Designing a minibinder against 2-hydroxychromene-2-carboxylate isomerase

A methionine on one of the target's helices lies at the heart of this site, with aromatic residues and proline-rich loops around it. The target is 2-hydroxychromene-2-carboxylate isomerase from Candidatus Schekmanbacteria, possibly just one domain of it, and the binder has 63 residues in three helices.

Target sequence: MKLQYYFSTTSPFCYYGNKRIFDMEKEFGIKWELKPYVIEQPADSSPPDPKELKHMTADIRRLAGYYKLELTFPKGPPKGSLHKECFFIANDAGKGKKYLIATNHAFWGKGIDISEINVLADIAKSIGLDEKEFREKSGDPSLKERLKKSTEEGNADGVFGVPTLIVGNELFWGQDRLELVRAELAKVFKK

Starting binder: LNGVSVKEWVAFTYELWFDYAGPSGRKPYKVTEEDVEEYSGEDEENEFLSLMVKALYLYQKEQ

Backbone model:
Amino acid sequence: MKLQYYFSTTSPFCYYGNKRIFDMEKEFGIKWELKPYVIEQPADSSPPDPKELKHMTADIRRLAGYYKLELTFPKGPPKGSLHKECFFIANDAGKGKKYLIATNHAFWGKGIDISEINVLADIAKSIGLDEKEFREKSGDPSLKERLKKSTEEGNADGVFGVPTLIVGNELFWGQDRLELVRAELAKVFKK
Amino acid sequence: LNGVSVKEWVAFTYELWFDYAGPSGRKPYKVTEEDVEEYSGEDEENEFLSLMVKALYLYQKEQ
């Protein structure tokens, strides 16, 4: 049965959801398959109204306060996709969960620019990975292909945003629907 | 825009928006110069908002 968590290293909504998402692993004796996802902008998207963007930025701060998480608005998005690509190095070493938690915290908690290998290697060291090996593996061009494949698999399964949790054939989008995810797991695993 | 291109800011704004509100259809909107001035600000939250609005405006003009 599918038990998948589609995420982004740059999503504040993954940052808010991570504790609840991973607490379900312990509660139900399961393990999420962790899948990085890149949202593709539709070619003719209309921009959001700025008053709605203002509401979103206010909610980004409010939700951090509600979940008792530190928040620092970053100076901008990280350049490139290295922060998502390097997830696979960490996940191959059994540290994918820790990598996601640490990168979300660095970016949205501390406002740290996670573009550069030096920052990502420091994060990798902090979660118990060998820094030199991490740097060497970060140059592997297959990481971009793995990211592309993970995204394509998500799109084929109906993923359109993150966090998204898949339980069997049921898809749940958003950190505000995690109680529904928990209810589905209880139905399937805790009869 | 803090060392990040207009295109990168626009892509990031859409990522946040789709993860927040979903890709649901809404009436088309064009960001105006008045929007850029109204949504300017100095603290980190308001600076973040202002850069998203400014990036959308500048990107829109290039189309």

All structures and outcomes here are computed, and none has been confirmed by experiment. Each candidate is built from, and compared with, the working design, the best so far. Replaced residues belong to the binder, and the residues they touch belong to the target.

The first candidate combines Asn2Asp and Leu49Tyr. Loop residue Asn2 hydrogen-bonds to the backbone of target Lys75, while Leu49, in helix 3, rests against Leu53, Lys54 and Thr57. Carrying both, the binder is predicted to bind worse than the working design. Tyr49 keeps leucine's partners and adds a hydrogen bond to the Pro50 backbone, but Asp2 makes no steady contact, and binder Glu47 loses its salt bridge to Lys75. Either replacement could be responsible.

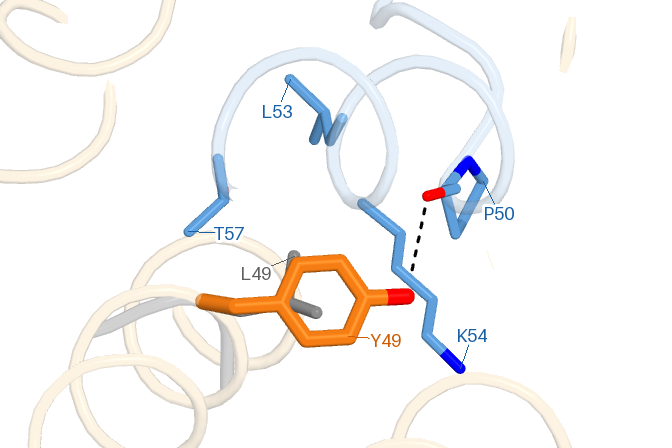
Leu49Tyr beside target Pro50, Leu53, Lys54 and Thr57, with the old side chain gray, the new one orange and the target blue. The close-ups each come from a single predicted structure, whose polar contacts are dashed; the text counts only contacts that most of the models share.

Glu44Tyr changes a helix 3 residue that touches target Thr72 and hydrogen-bonds to the Phe73 backbone. In this model, it appears to leave the binder no better or worse at binding. Tyr44 finds no lasting partner, which suggests that the glutamate's contacts contribute little.

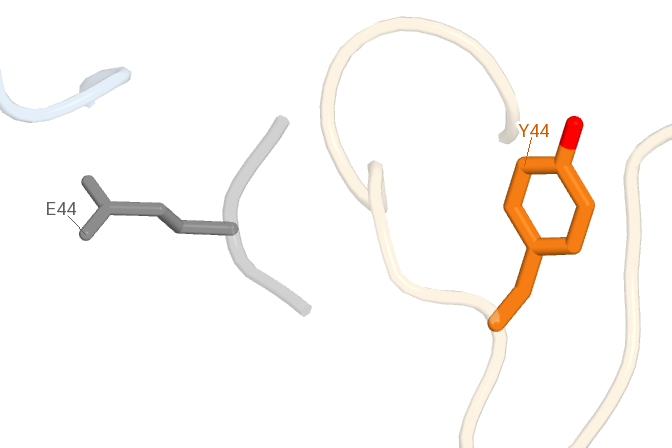
Glu44Tyr, with the old binder laid onto the new pose and no target residue near enough to draw.

Leu49Asp comes with Leu51Ile, also in helix 3. Leu49 lies on target Leu53, Lys54 and Thr57, whereas Leu51 only grazes Lys75. This variant may well bind less tightly than the working design, the prediction says. Asp49 hydrogen-bonds to Thr57 but leaves Leu53 and Lys54, and Ile51 has no steady contact. A short, charged side chain probably covers this patch poorly, though its effect is not isolated.

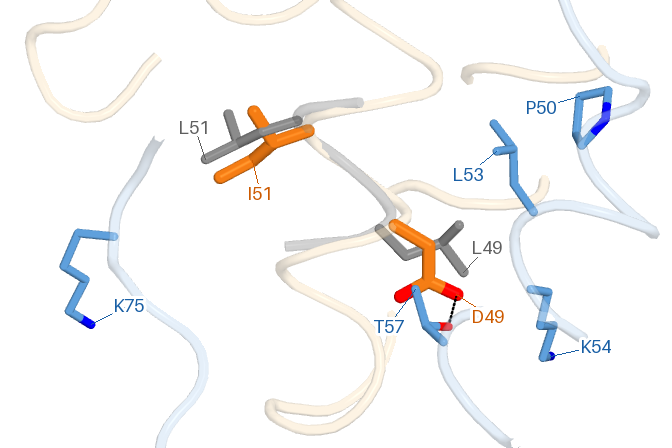
Leu49Asp and Leu51Ile with target Pro50, Leu53, Lys54, Thr57 and Lys75.

Further along helix 3, Leu56Arg replaces a leucine that sits against target Pro47. Predicted affinity is compromised. Arginine still reaches Pro47, but binder Tyr14 shifts from Ser46 and Pro47 toward Ile39 and Pro42. The longer, charged side chain may disturb how its neighbour fits this target loop.

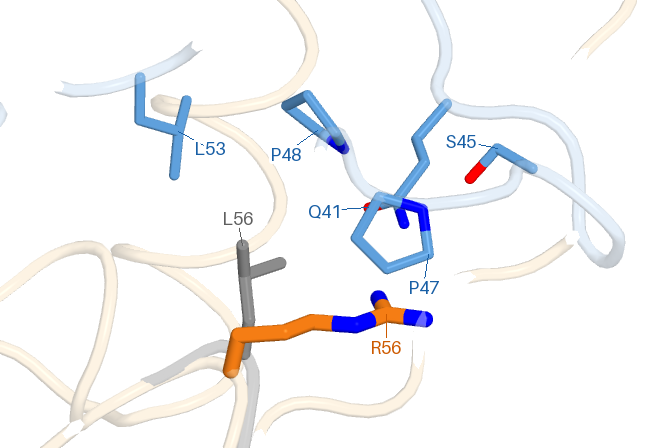
Leu56Arg with target Gln41, Ser45, Pro47, Pro48 and Leu53.

Tyr29Met alters a loop residue that lies against target Asp49 and Pro50 and hydrogen-bonds through its backbone to Ser46. With methionine here, the binder is expected to bind far worse. Only the Asp49 contact survives. A flat ring probably fits against proline, and steadies the binder's loop, better than a flexible chain can.

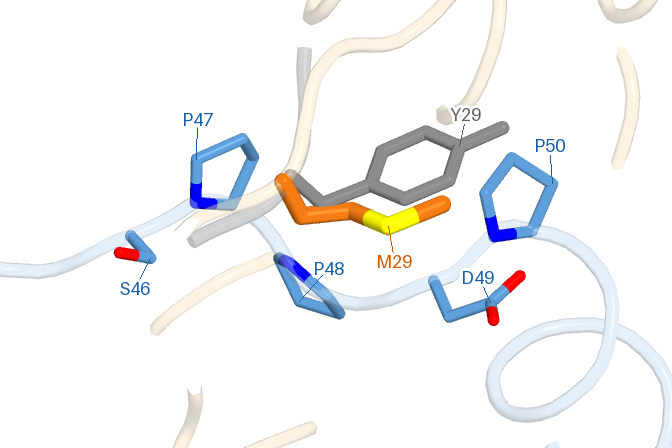
Tyr29Met with the target loop from Ser46 to Pro50.

Asn2Asp returns alongside Tyr20Glu. Asn2 holds the backbone of target Lys75, and Tyr20, in helix 1, packs against Phe13 and Met56 while hydrogen-bonding to His55 and Asp59. The pair appears to leave the modelled binder far worse at binding. Asp2 again loses its hold, and Glu20 keeps only Met56 while placing a negative charge near Asp59. Repulsion and lost ring packing plausibly add to any cost of Asp2.

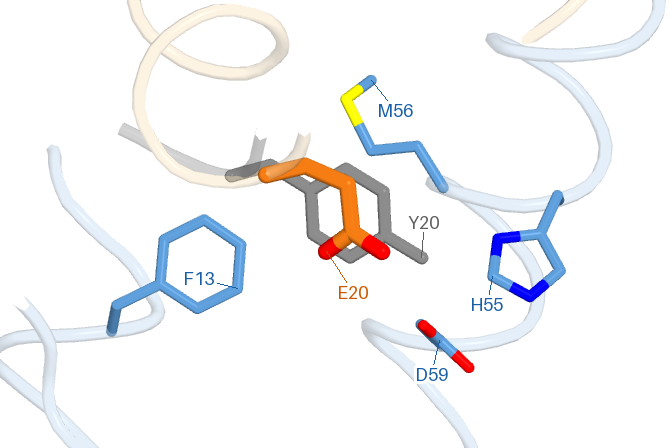
Tyr20Glu with target Phe13, His55, Met56 and Asp59.

Tyr20Phe removes the hydroxyl that bonds to target His55 and Asp59, and the accompanying Leu56Val shortens the side chain on Pro47. This candidate may well bind less tightly, by prediction. Phe20 preserves the packing without the hydrogen bonds. Val56 still meets Pro47, but binder Tyr14 and Tyr29 lose their bonds to Ser46. The missing hydroxyl may matter, although Tyr14 was also disturbed when position 56 alone changed.

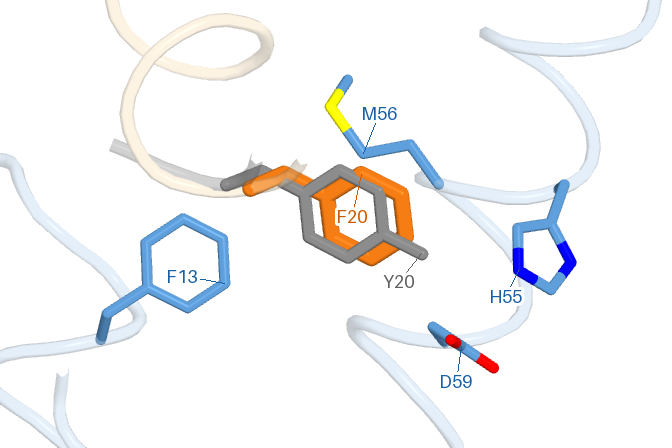
Tyr20Phe with target Phe13, His55, Met56 and Asp59.

Val31Tyr enlarges a loop residue whose only partner is target Pro47. Computed affinity is improved. Tyr31 spreads across Pro47, Asp49 and Pro50 and hydrogen-bonds to the Pro48 backbone. Prolines offer good surfaces for aromatic rings, and this broader fit seems to outweigh contacts lost elsewhere, at Ser46 and Thr57. Val31Tyr enters the working design.

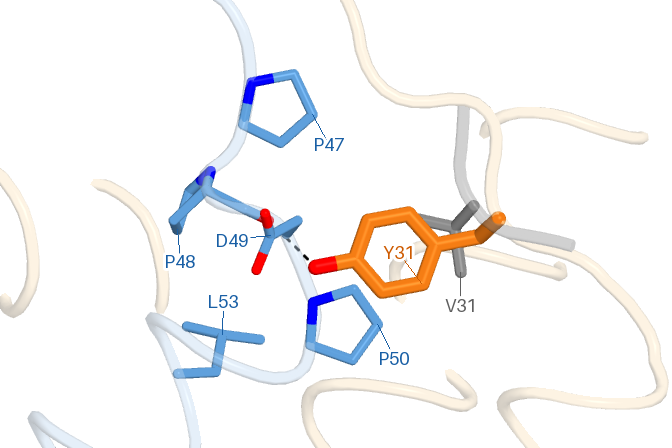
Val31Tyr with target Pro47, Pro48, Asp49, Pro50 and Leu53.

The next candidate joins Glu15Met and Met52Glu. In helix 1, Glu15 touches target Ile39 and now forms a salt bridge with Lys84, while Met52, in helix 3, meets the central Met56. Carrying these, the binder is predicted to bind far worse. Met15 keeps Ile39 but cannot pair with lysine, and Glu52 leaves Met56 for Leu53 and a hydrogen bond to Thr57. Both the lost charge pair and a carboxylate on a greasy surface are plausible causes.

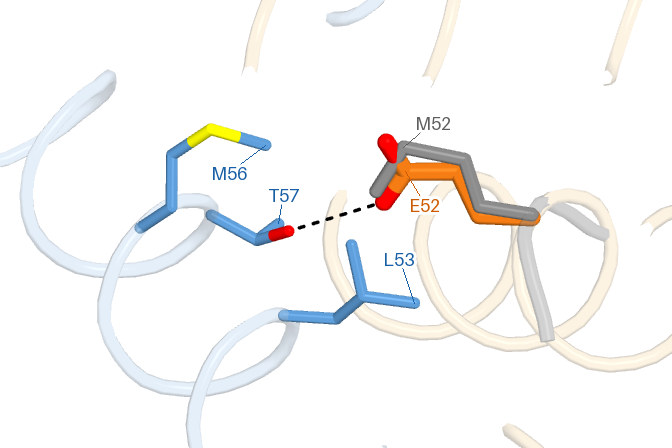
Met52Glu with target Leu53, Met56 and Thr57.

Phe12Pro and Tyr29Ala remove two rings, one in helix 1 against target Pro77 and Phe107, the other against Asp49 and Pro50. In the model, they appear to leave the binder far worse at binding. No reliable pose emerges, so new contacts cannot be read. Proline tends to break helices, and alanine lacks the ring already missed in Tyr29Met, so both may contribute.

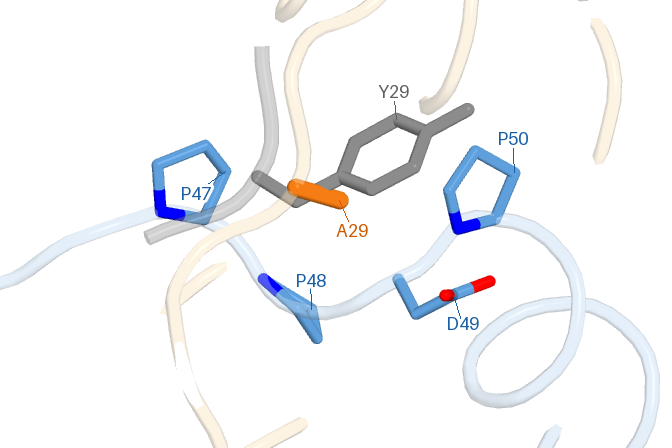
Tyr29Ala with target Pro47, Pro48, Asp49 and Pro50.

Glu47Arg and Val53Ile both fall in helix 3. Glu47 forms a salt bridge with target Lys75, and Val53 just brushes Pro50 and Leu53. The prediction is that this variant may well bind more tightly. Arg47 lies along Lys75 and hydrogen-bonds to the Phe73 backbone, while Ile53 settles against Pro50. Arginine's reach, isoleucine's extra carbon or both may make up for the lost salt bridge. Both are carried forward.

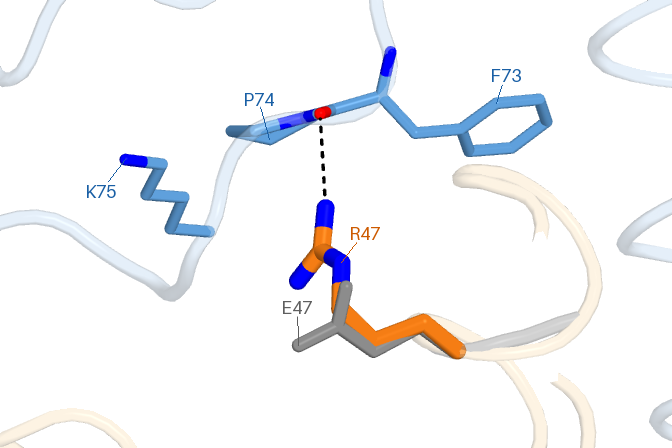
Glu47Arg with target Phe73, Pro74 and Lys75.

Trp9Tyr and Phe12Tyr change neighbouring rings on helix 1. Trp9 covers target Lys75, Gly76 and Pro77, and Phe12 touches Pro77 and Phe107. Predicted affinity is severely compromised. Tyr9 trades packing on Lys75 for a hydrogen bond to its backbone, and Tyr12 adds bonds to Trp108 and the Thr10 backbone. The smaller ring at position 9 may be costly, but this pair cannot establish that.

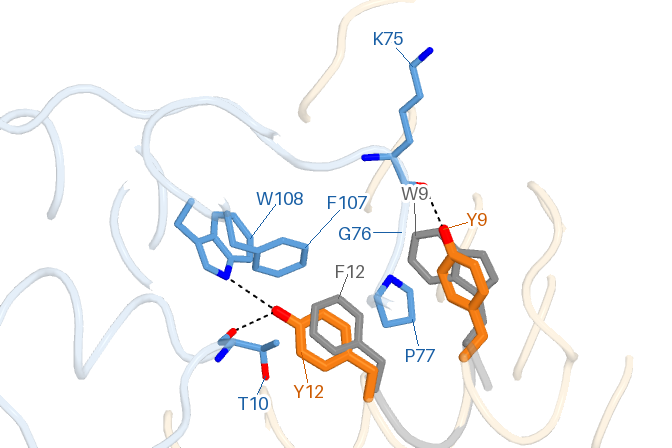
Phe12Tyr and Trp9Tyr with target Thr10, Lys75, Gly76, Pro77, Phe107 and Trp108.

Phe12Tyr, at the ring on target Pro77 and Phe107, is next paired with Thr13Val, whose threonine touches Leu53. With these, the binder is expected to bind much like the working design. Tyr12 again bonds to Thr10 and Trp108, while Val13 makes only glancing contact with Leu53. Both may be neutral, or their effects may cancel.

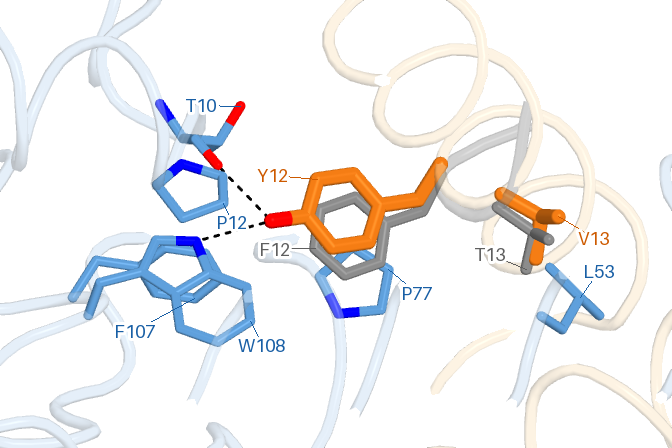
Phe12Tyr and Thr13Val with target Thr10, Pro12, Leu53, Pro77, Phe107 and Trp108.

Trp9Tyr by itself shrinks the ring covering target Lys75 through Pro77. In this model, it appears to leave the binder worse at binding. Tyr9 retains Gly76 and Pro77 and bonds to the Lys75 backbone, but no longer packs against that lysine. Tryptophan's broad face seems worth more than the hydrogen bond.

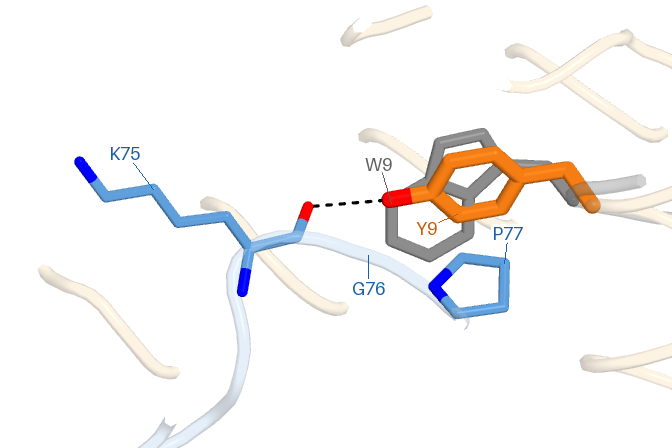
Trp9Tyr with target Lys75, Gly76 and Pro77.

Phe12Tyr adds a hydroxyl to the ring against target Pro77 and Phe107. Taken alone, this variant may well bind as tightly as the working design, according to the prediction. The bonds to Thr10 and Trp108 form without net benefit, perhaps because they merely replace bonds to water. Why this replacement and Trp9Tyr fare so poorly together is not clear from the contacts.

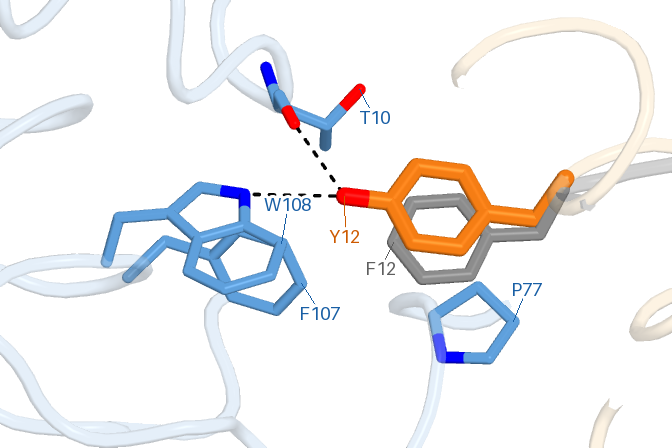
Phe12Tyr with target Thr10, Pro77, Phe107 and Trp108.

Trp9Tyr, at the ring over target Lys75 through Pro77, now accompanies Pro23Arg, at a loop proline touching Phe160. Modelled affinity is greatly compromised. Tyr9 behaves as before, and Arg23 keeps Phe160 and bonds to its backbone. The drop exceeds that of Trp9Tyr alone, possibly because the loop loses proline's rigidity.

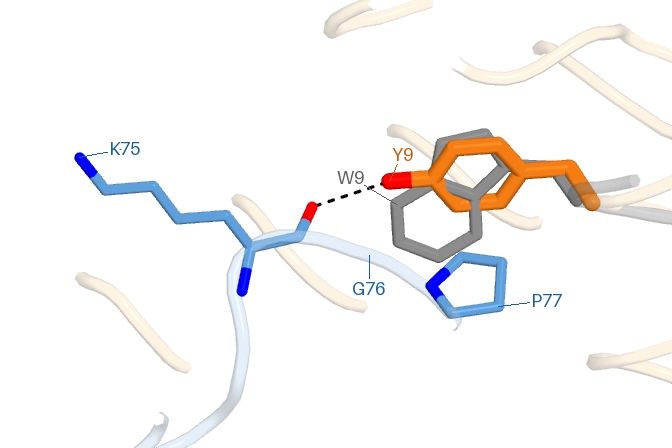
Trp9Tyr with target Lys75, Gly76 and Pro77.

Asp19Phe replaces a helix 1 residue that touches target Phe13 and hydrogen-bonds to the Val162 backbone. Carrying it, the binder is predicted to bind worse. Phe19 extends to Ser8, Ser11 and Ile39, but the backbone bond disappears, as does the bond from binder Glu15 to Ser8. This pocket seems to value polar partners over added bulk.

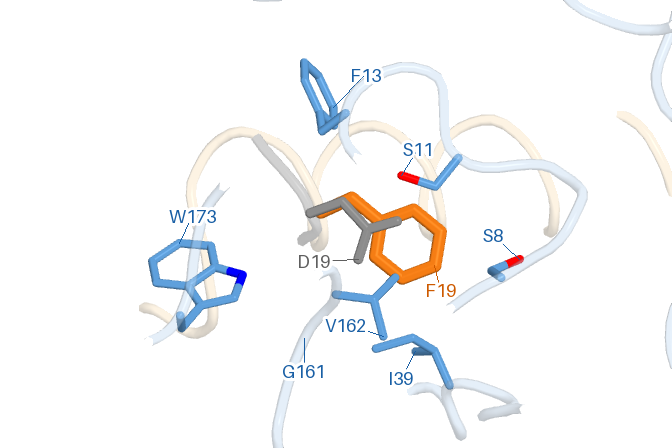
Asp19Phe with target Ser8, Ser11, Phe13, Ile39, Gly161, Val162 and Trp173.

The best design overall carries Val31Tyr, Glu47Arg and Val53Ile. It is predicted to bind far better than the starting binder, with a confidently modelled interface.

Final binder: LNGVSVKEWVAFTYELWFDYAGPSGRKPYKYTEEDVEEYSGEDEENRFLSLMIKALYLYQKEQ

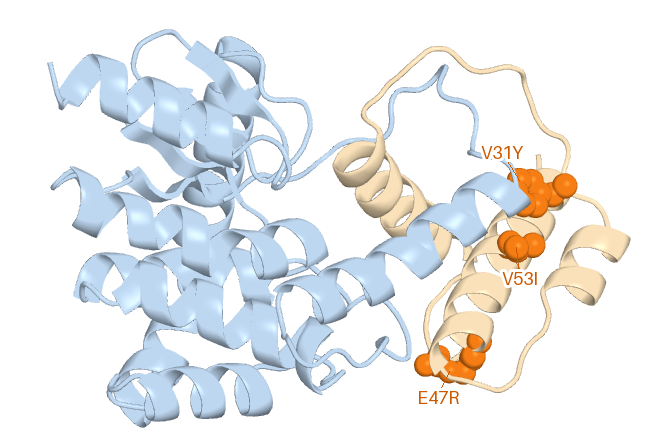
The final complex, with the target pale blue, the binder pale orange and side chains that differ from the start as orange spheres.

For this target, the predictions favor broad rings against the proline-rich loops: binder Trp9 over target Lys75 to Pro77, and binder Tyr29 and Tyr31 along target Pro47 to Pro50. Leucine is preferred to arginine at binder position 56, while position 12 accepts phenylalanine or tyrosine and position 44 tolerates losing its contacts. Binder Asp19 is favored as a small polar partner for the backbone of target Val162.

Paired replacements give less certain support to binder Tyr20 bonding with target His55 and Asp59, Glu15 facing target Lys84, nonpolar Leu49 and Met52 against the central target helix, and Arg47 together with Ile53. The predictions argue against acidic side chains at binder positions 20, 49 and 52, proline within helix 1, and giving up close ring packing to gain a hydrogen bond.